# Designing a minibinder for a CZB domain-containing protein

The target is a CZB domain-containing protein from Pseudomonadota.

Target sequence: MSQLTELSQNLEQSITGASLLSNAELANLEELSLKLEVYKVLMGLSNLTAEQLPDYTECRLGQWYYAGEGKASFSKSSGYREMEKPHQAVHDNARNAVARFHNGDYDGALSALAAMEQANITVIKGMSHFLKL

Starting binder sequence: PPEFESIEERIEYIEGRLEALEDILERLYDALSRVDVEDADEEEIDELFEELKEVFESSDDDDSAPEDAELLEEEMSDEDFKELLRVFVRGAQ

Co-folded model of the target and the binder:
Amino acid sequence: MSQLTELSQNLEQSITGASLLSNAELANLEELSLKLEVYKVLMGLSNLTAEQLPDYTECRLGQWYYAGEGKASFSKSSGYREMEKPHQAVHDNARNAVARFHNGDYDGALSALAAMEQANITVIKGMSHFLKL
Amino acid sequence: PPEFESIEERIEYIEGRLEALEDILERLYDALSRVDVEDADEEEIDELFEELKEVFESSDDDDSAPEDAELLEEEMSDEDFKELLRVFVRGAQ
């Protein structure tokens, strides 16, 4: 009886842990997809506007961070806390780059793009900390 | 959206999606790595741009997706475009 119960609990914990890590990886990939969409706009391959880009609370990483499994499971990790401002900066600069591009401010669009990339490096480093768990 | 009977099936779906996007990124960064953007001439930049376009278009599962590219009146100078590519290359790291 206790052997079967213990095995079932161990399997459940392993599945839950794998699910949390998979969602963190998917969230990271969706941030990369956001970045690629910004590049498509600046290359003239997309006509998306800044309003059509999700803000930092609407994407999967934001949902994971503020309301989802990330908050419940990882909120005490230093990598988790360090992600909040860089994550917001990724989305703010992505939207700013697109908005400036559509206004013809190409120097401003490229500056916002560079800031988006810098913030994204910090987000990726924070996610790497979770993936090593 | 797919309905999954188990968490294992959900994980496989998520990992399959992740692999597809990583493949796209690998193809983009591979193309960028073959060109030294700082020293590239106009032909090399044009070829890189077309190669990046093809990767983006091949990753789009909707054949009608590039509907607005031909009508965009917004354009960057060649120097601004080189800067865009430099930012893209640095972001690959």

All structures and binding outcomes here are computed predictions, with no experiment behind them.

1. In what direction, if any, does I7E/D80V move predicted binding? Neither way; the starting design remains the incumbent, the best design so far, on which each trial builds. In helix 1, binder position 7 trades packing against target S19 for a hydrogen bond. In helix 3, D80V removes a negative charge beside target D107 and moves its contact from target L110 to Y106. Losses elsewhere, including binder M76's contact with target L110, may offset any relief from repulsion.

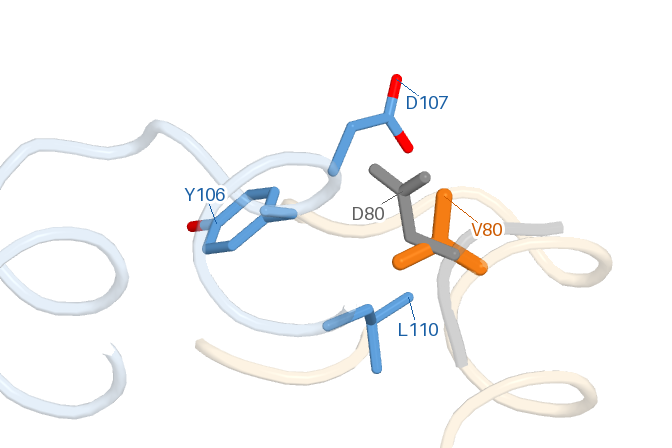
D80V with target Y106, D107 and L110; close-ups show the old side chain in gray, the new in orange and target residues in blue. Here and below, any dashes link polar atoms that lie close in one sampled model; the text counts only contacts that most of the models share.

2. Does the L18E/E74L/L84K variant hold the target as well as the incumbent? Yes, about as well in the prediction, and it is not adopted. Binder E18 hydrogen-bonds to target N28 but sits near the like-charged E25. Binder position 74 leaves target F101 and H102 for L45, while position 84 leaves target Y39, L42 and L110 for G44. The whole binder shifts, obscuring the effect of each change.

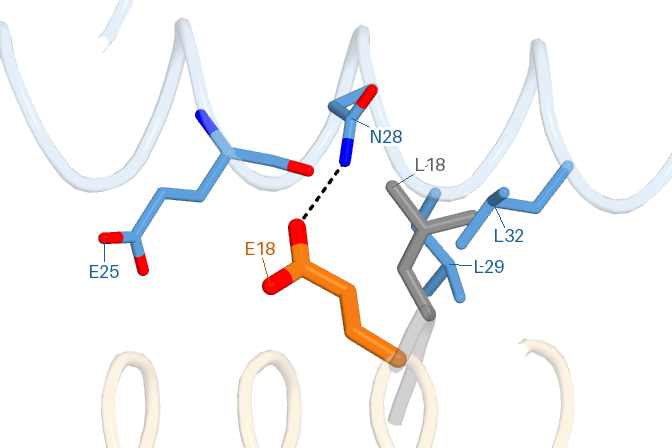
L18E with target E25, N28, L29 and L32, the old binder laid onto the new pose.

3. What verdict would you give D80Q? Favourable; predicted binding goes up, and this variant becomes the incumbent. The binder's aspartate lies against target L110 but puts a negative charge near target D107. Glutamine keeps the L110 contact, reaches target Y106 and hydrogen-bonds to D107. The longer, neutral amide probably helps by turning a repulsion into an attraction.

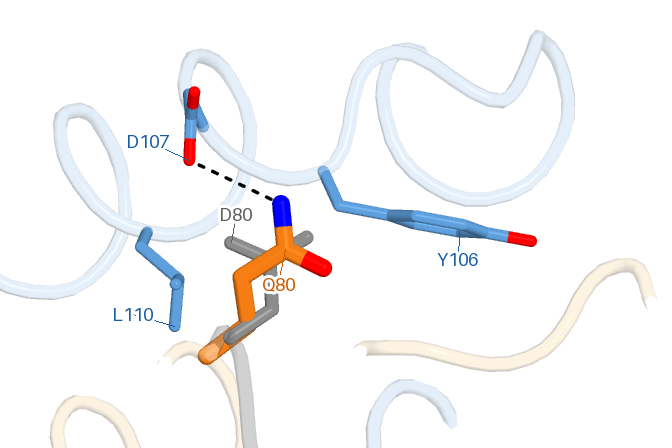
D80Q beside target Y106, D107 and L110.

4. Does F56Y/M76F/Q80E bring about stronger binding than the incumbent's? No, predicted binding weakens sharply, and the changes are dropped. In the incumbent, binder F56 in helix 2 rests against target L36, K40, M43 and L45, and binder loop residue M76 against target L42, F101, Y106 and L110. The variant cannot be placed reliably, so its contacts are unknown. Crowding at either patch, or renewed negative charge near target D107, could be responsible.

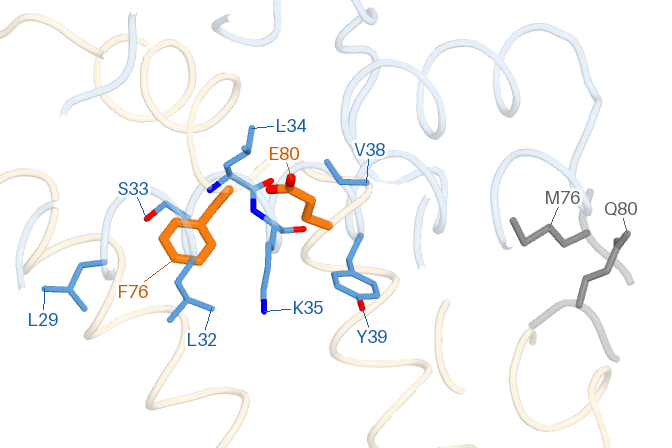
M76F and Q80E, the variant laid onto the earlier pose, with target L29, L32, S33, L34, K35, V38 and Y39.

5. Would you expect F56Q/Q80G to leave the target more firmly bound? No, it is modelled as far less firmly bound, so the incumbent stays. No dependable arrangement of the complex emerges. Glutamine puts a polar group where binder F56 meets a largely hydrophobic patch, and glycine removes the side chain that bonds to target D107, perhaps loosening helix 3 too. Either change could account for the loss.

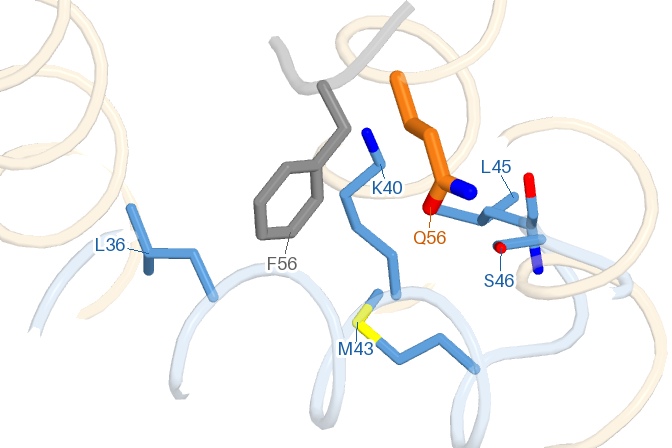
F56Q, the variant laid onto the earlier pose, with target L36, K40, M43, L45 and S46.

6. Is binding increased, decreased or unchanged by D60N/Q80D? Decreased, according to the prediction, and neither change is kept. Binder loop residue D60 forms a salt bridge with target K40, which the neutral asparagine only grazes. Aspartate at binder position 80 replaces the hydrogen bond to target D107 with a meeting of like charges. Both changes plausibly worsen the electrostatics, though their shares cannot be separated.

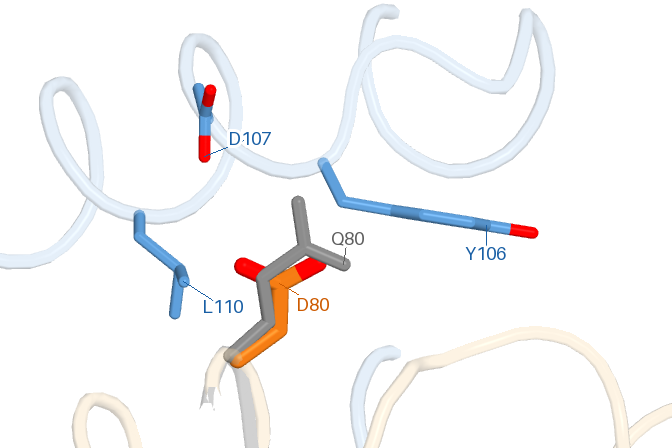
Q80D beside target Y106, D107 and L110.

7. Which way, if any, does L18V/E75W/E83M move predicted binding? Steeply downward, leaving the incumbent in place. Before the changes, binder L18 contacts target L29, binder E83 lies against target L110, and binder E75 hardly reaches target Y106. Afterwards the binder's placement is too uncertain for contacts to explain the result. Valine's poor fit in helices and tryptophan's bulk are possible contributors.

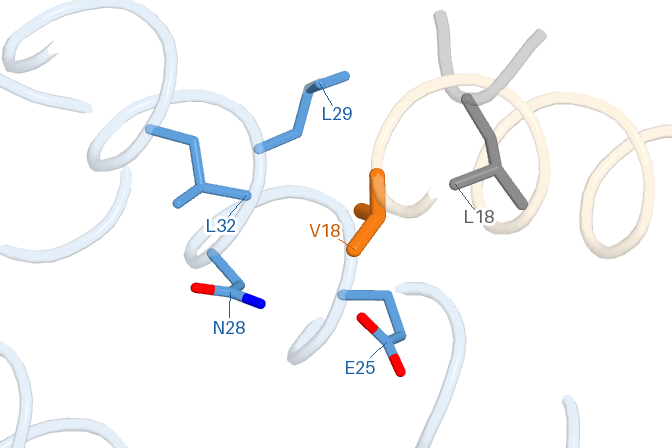
L18V with target E25, N28, L29 and L32.

8. Does the E75D/M76T variant still hold the target as well as before? No, it is predicted to hold less well and is set aside. Binder D75 gains packing and hydrogen bonds with target Y106. However, the short T76 only skims target L42, F101 and Y106 and misses L110, and binder E74 loses its backbone hydrogen bond to target Y106. The new polar contacts seem not to repay these losses, probably including methionine's hydrophobic reach.

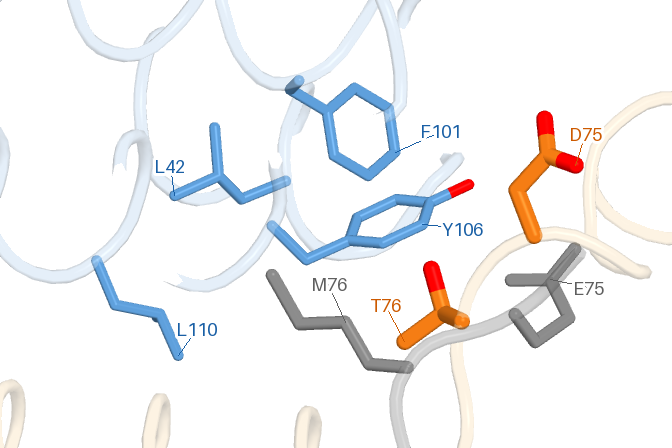
M76T and E75D with target L42, F101, Y106 and L110.

9. What verdict does F56Y/E83M earn? Strongly unfavourable; predicted binding falls a long way, and the incumbent stands. The variant has no trustworthy bound position. Tyrosine adds a hydroxyl that may suit the patch around target L36 and M43 poorly, while methionine removes a binder charge beside target L110. Each change has appeared in an earlier large loss, but neither alone, so the cause remains open.

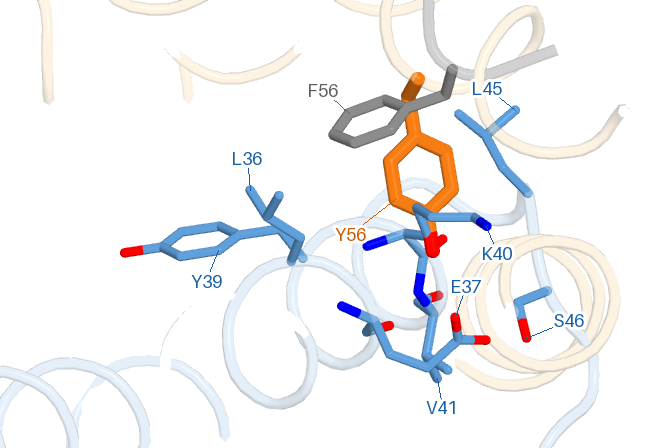
F56Y, the variant laid onto the earlier pose, with target L36, E37, Y39, K40, V41, L45 and S46.

10. Does L84F/F88M produce stronger binding than the incumbent's? Yes, stronger binding is predicted, and both helix 3 changes carry forward. Binder F84 keeps leucine's contacts with target Y39, L42 and L110 and extends to M43 and L113. Binder M88 still meets target Y39, while helix 1 gains some contacts and loses others. The larger ring plausibly fills the hydrophobic surface between the target helices better, perhaps with the flexible methionine making room, but credit belongs to the pair.

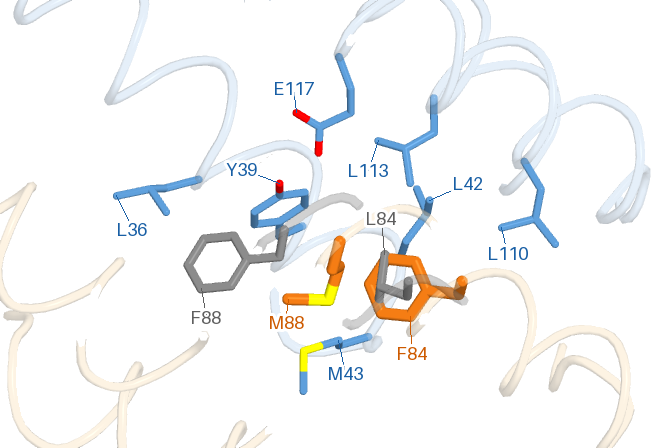
L84F and F88M with target L36, Y39, L42, M43, L110, L113 and E117.

11. Do you think L21N leaves the target more firmly bound? No, about as firmly in the prediction, so leucine stays. Binder L21 in helix 1 touches target L29, L32, S33 and L36. Asparagine gives up L29, keeps L32 and L36, and hydrogen-bonds to S33. The polar gain appears to balance the lost packing.

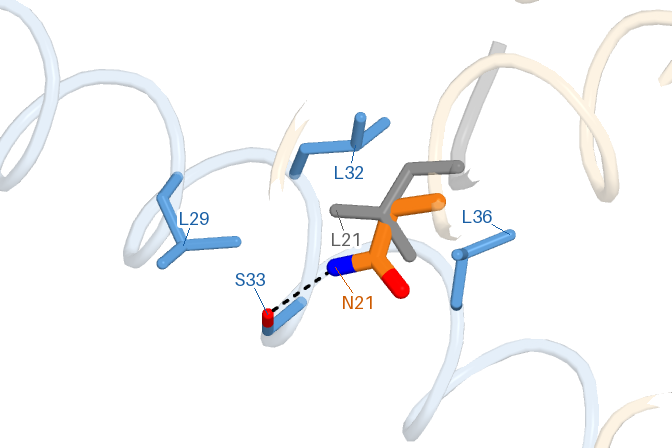
L21N with target L29, L32, S33 and L36.

12. Would you classify binding after P1S/K53E/A92L as increased, decreased or unchanged? Increased, as computed, making this the incumbent. At the binder's N terminus, serine hydrogen-bonds to target R60, where proline has no lasting contact. Binder position 53 rests against target L45 with either charge, and binder L92, at the end of helix 3, only brushes target K35 and Y39. The hydrogen bond is the most visible gain, but its contribution is not isolated.

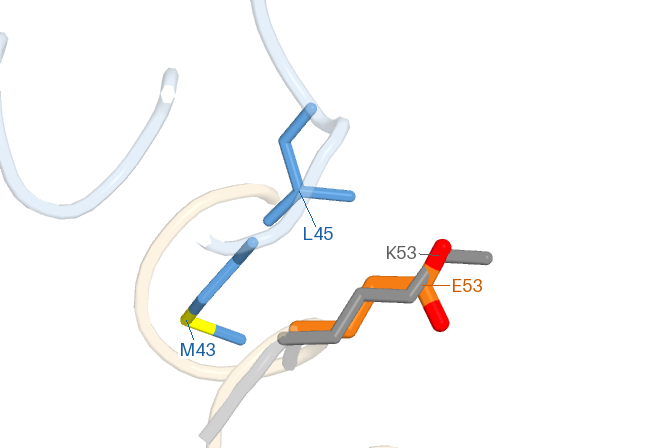
K53E beside target M43 and L45.

13. In what direction, if any, does A69G shift predicted binding? It stays about level, and the change is not kept. This binder loop position makes no sustained contact with the target as alanine or glycine, which probably explains why losing a methyl group matters little. Binder L92 settles against target Y39 without evident benefit.

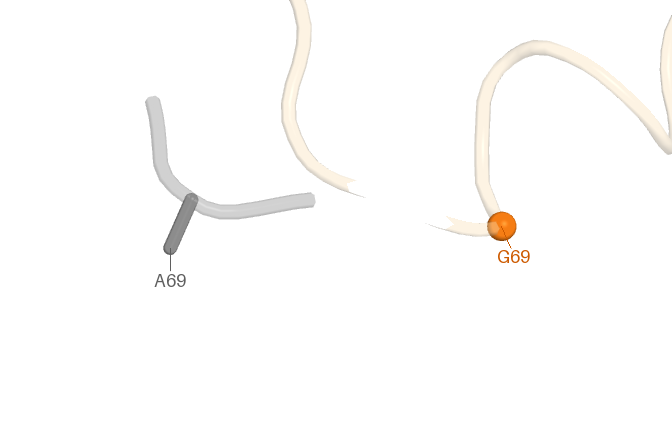
A69G, the old binder laid onto the new pose, with no target residue close enough to draw.

14. Does the I24W/E53I/F84V variant keep its hold on the target? No, its predicted hold is weaker, and the incumbent remains. Binder positions 24 and 53 still touch target L36 and L45, respectively. Binder V84, however, retains only target L42, losing Y39, M43, L110 and L113, and the binder repositions. A small, branched valine may underfill this site, although the other changes could also drive the movement.

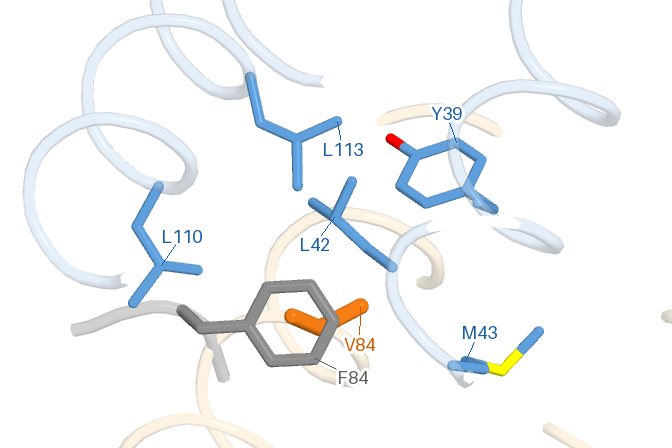
F84V with target Y39, L42, M43, L110 and L113.

15. What is your verdict on P66D/Q80D/F84L? Neutral; predicted binding is roughly flat, and nothing carries forward. Binder loop position 66 loses a faint contact with target N47, and binder D80 again faces the like-charged target D107. Binder L84 keeps target L42, M43 and L110 but not Y39 or L113. Trials 3 and 10 would suggest a loss. New packing of binder M88 and L92 against target M43 and Y39 may compensate, but the contacts do not settle the matter.

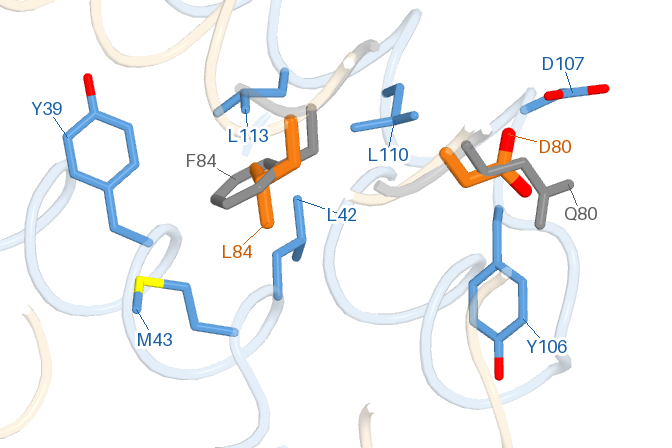
F84L and Q80D with target Y39, L42, M43, Y106, D107, L110 and L113.

16. Does I7L give stronger binding than the incumbent's? No, modelled binding about matches it, and isoleucine is retained. Near the start of helix 1, binder I7 lies against target A18 and S19, whereas leucine touches only A18. The side chains are alike in size and hydrophobicity, and packing against S19 seems to count for little.

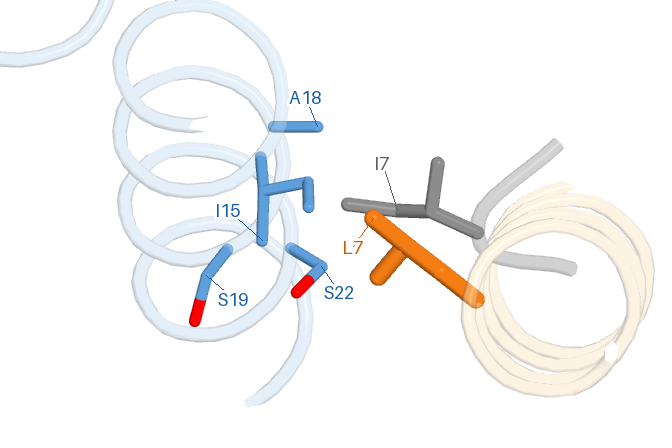
I7L with target I15, A18, S19 and S22.

17. Might E15H leave the target more firmly bound? No, about equally firmly by prediction, so the incumbent is unchanged. Binder E15 in helix 1 sits near the like-charged target E25. Histidine removes that pairing but forms no stable contact of its own, though binder R10 and Y13 regain contacts with target S19 and L26. The repulsion may simply be too mild to matter.

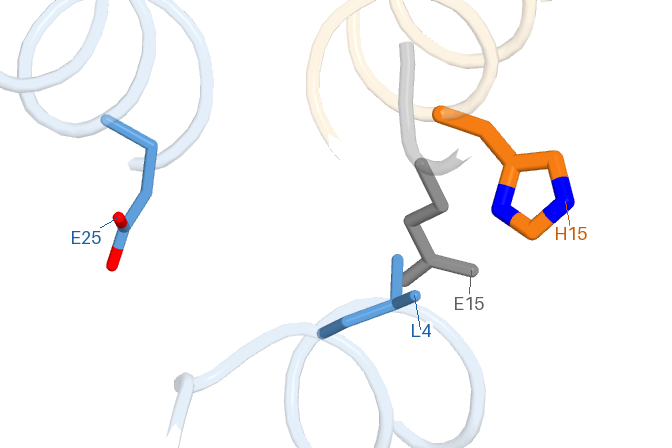
E15H with target L4 and E25.

18. Does L25R/V55I leave binding increased, decreased or unchanged? Increased in the prediction, and the variant takes over as incumbent. Binder position 25 in helix 1 moves from target L36 to L32, presumably using arginine's long hydrocarbon stem. Position 55 in helix 2 has no steady partner on the target before or after. Binder Q80 and L92 gain packing against target L110 and Y39, while other contacts lapse. A subtle resettling of the helices is possible, but the contacts offer no clear explanation.

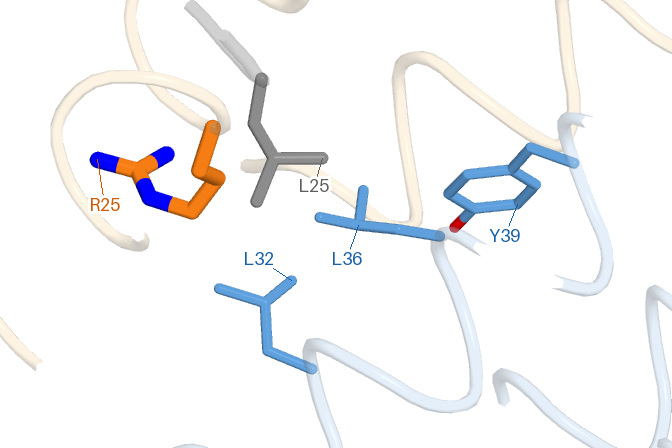
L25R with target L32, L36 and Y39.

19. Which way, if any, does E74V/M88H move predicted binding? Far downward, and the incumbent is retained. Binder loop position 74 loses its backbone hydrogen bond to target Y106 and lies against target F101 instead. Binder H88 still meets target Y39, but the binder sits differently overall. Valine may reshape the loop, or histidine may be too polar for its surroundings; the trial cannot distinguish them.

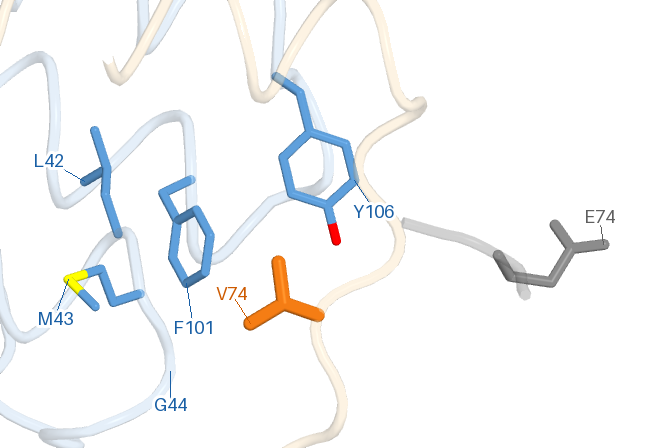
E74V, the old binder laid onto the new pose, with target L42, M43, G44, F101 and Y106.

The best design overall comes from trial 18. It carries P1S/L25R/K53E/V55I/D80Q/L84F/F88M/A92L, has a confidently modelled interface and is predicted to bind far better than the starting design.

Final binder sequence: SPEFESIEERIEYIEGRLEALEDIRERLYDALSRVDVEDADEEEIDELFEELEEIFESSDDDDSAPEDAELLEEEMSDEQFKEFLRVMVRGLQ

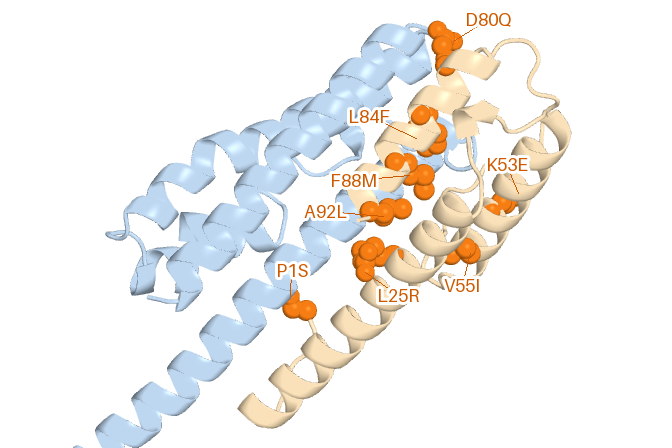
The final complex, with the target pale blue, the binder pale orange and side chains that differ from the start as orange spheres.

The predictions favor a binder that covers the target's hydrophobic helical surface with well-fitted side chains. Binder F56 covers target L36, K40 and M43, binder M76 reaches target L42, F101, Y106 and L110, and binder F84 spans target Y39, L42, M43, L110 and L113. Phenylalanine at 84 paired with methionine at 88 is favored, although leucine at 84 is tolerated in one combination. Along helix 1, binder I14 and L21 add nonpolar packing, with latitude for leucine at 7 or asparagine at 21. Binder S1, R25, E53, I55 and L92 are supported only in the groups that introduce them.

The clearest single preference is for glutamine at binder position 80, a neutral hydrogen-bonding partner for target D107. Merely removing a like charge, at 80 or 15, brings no evident gain in the variants tried. The predictions also lean toward keeping binder D60 near target K40 and the backbone bond from binder E74 to target Y106. They caution against replacing binder F56 or M76, against valine at 84, methionine at 83 and E74V/M88H, and usually against an acid at 80, bearing in mind that these losses all come from combined changes.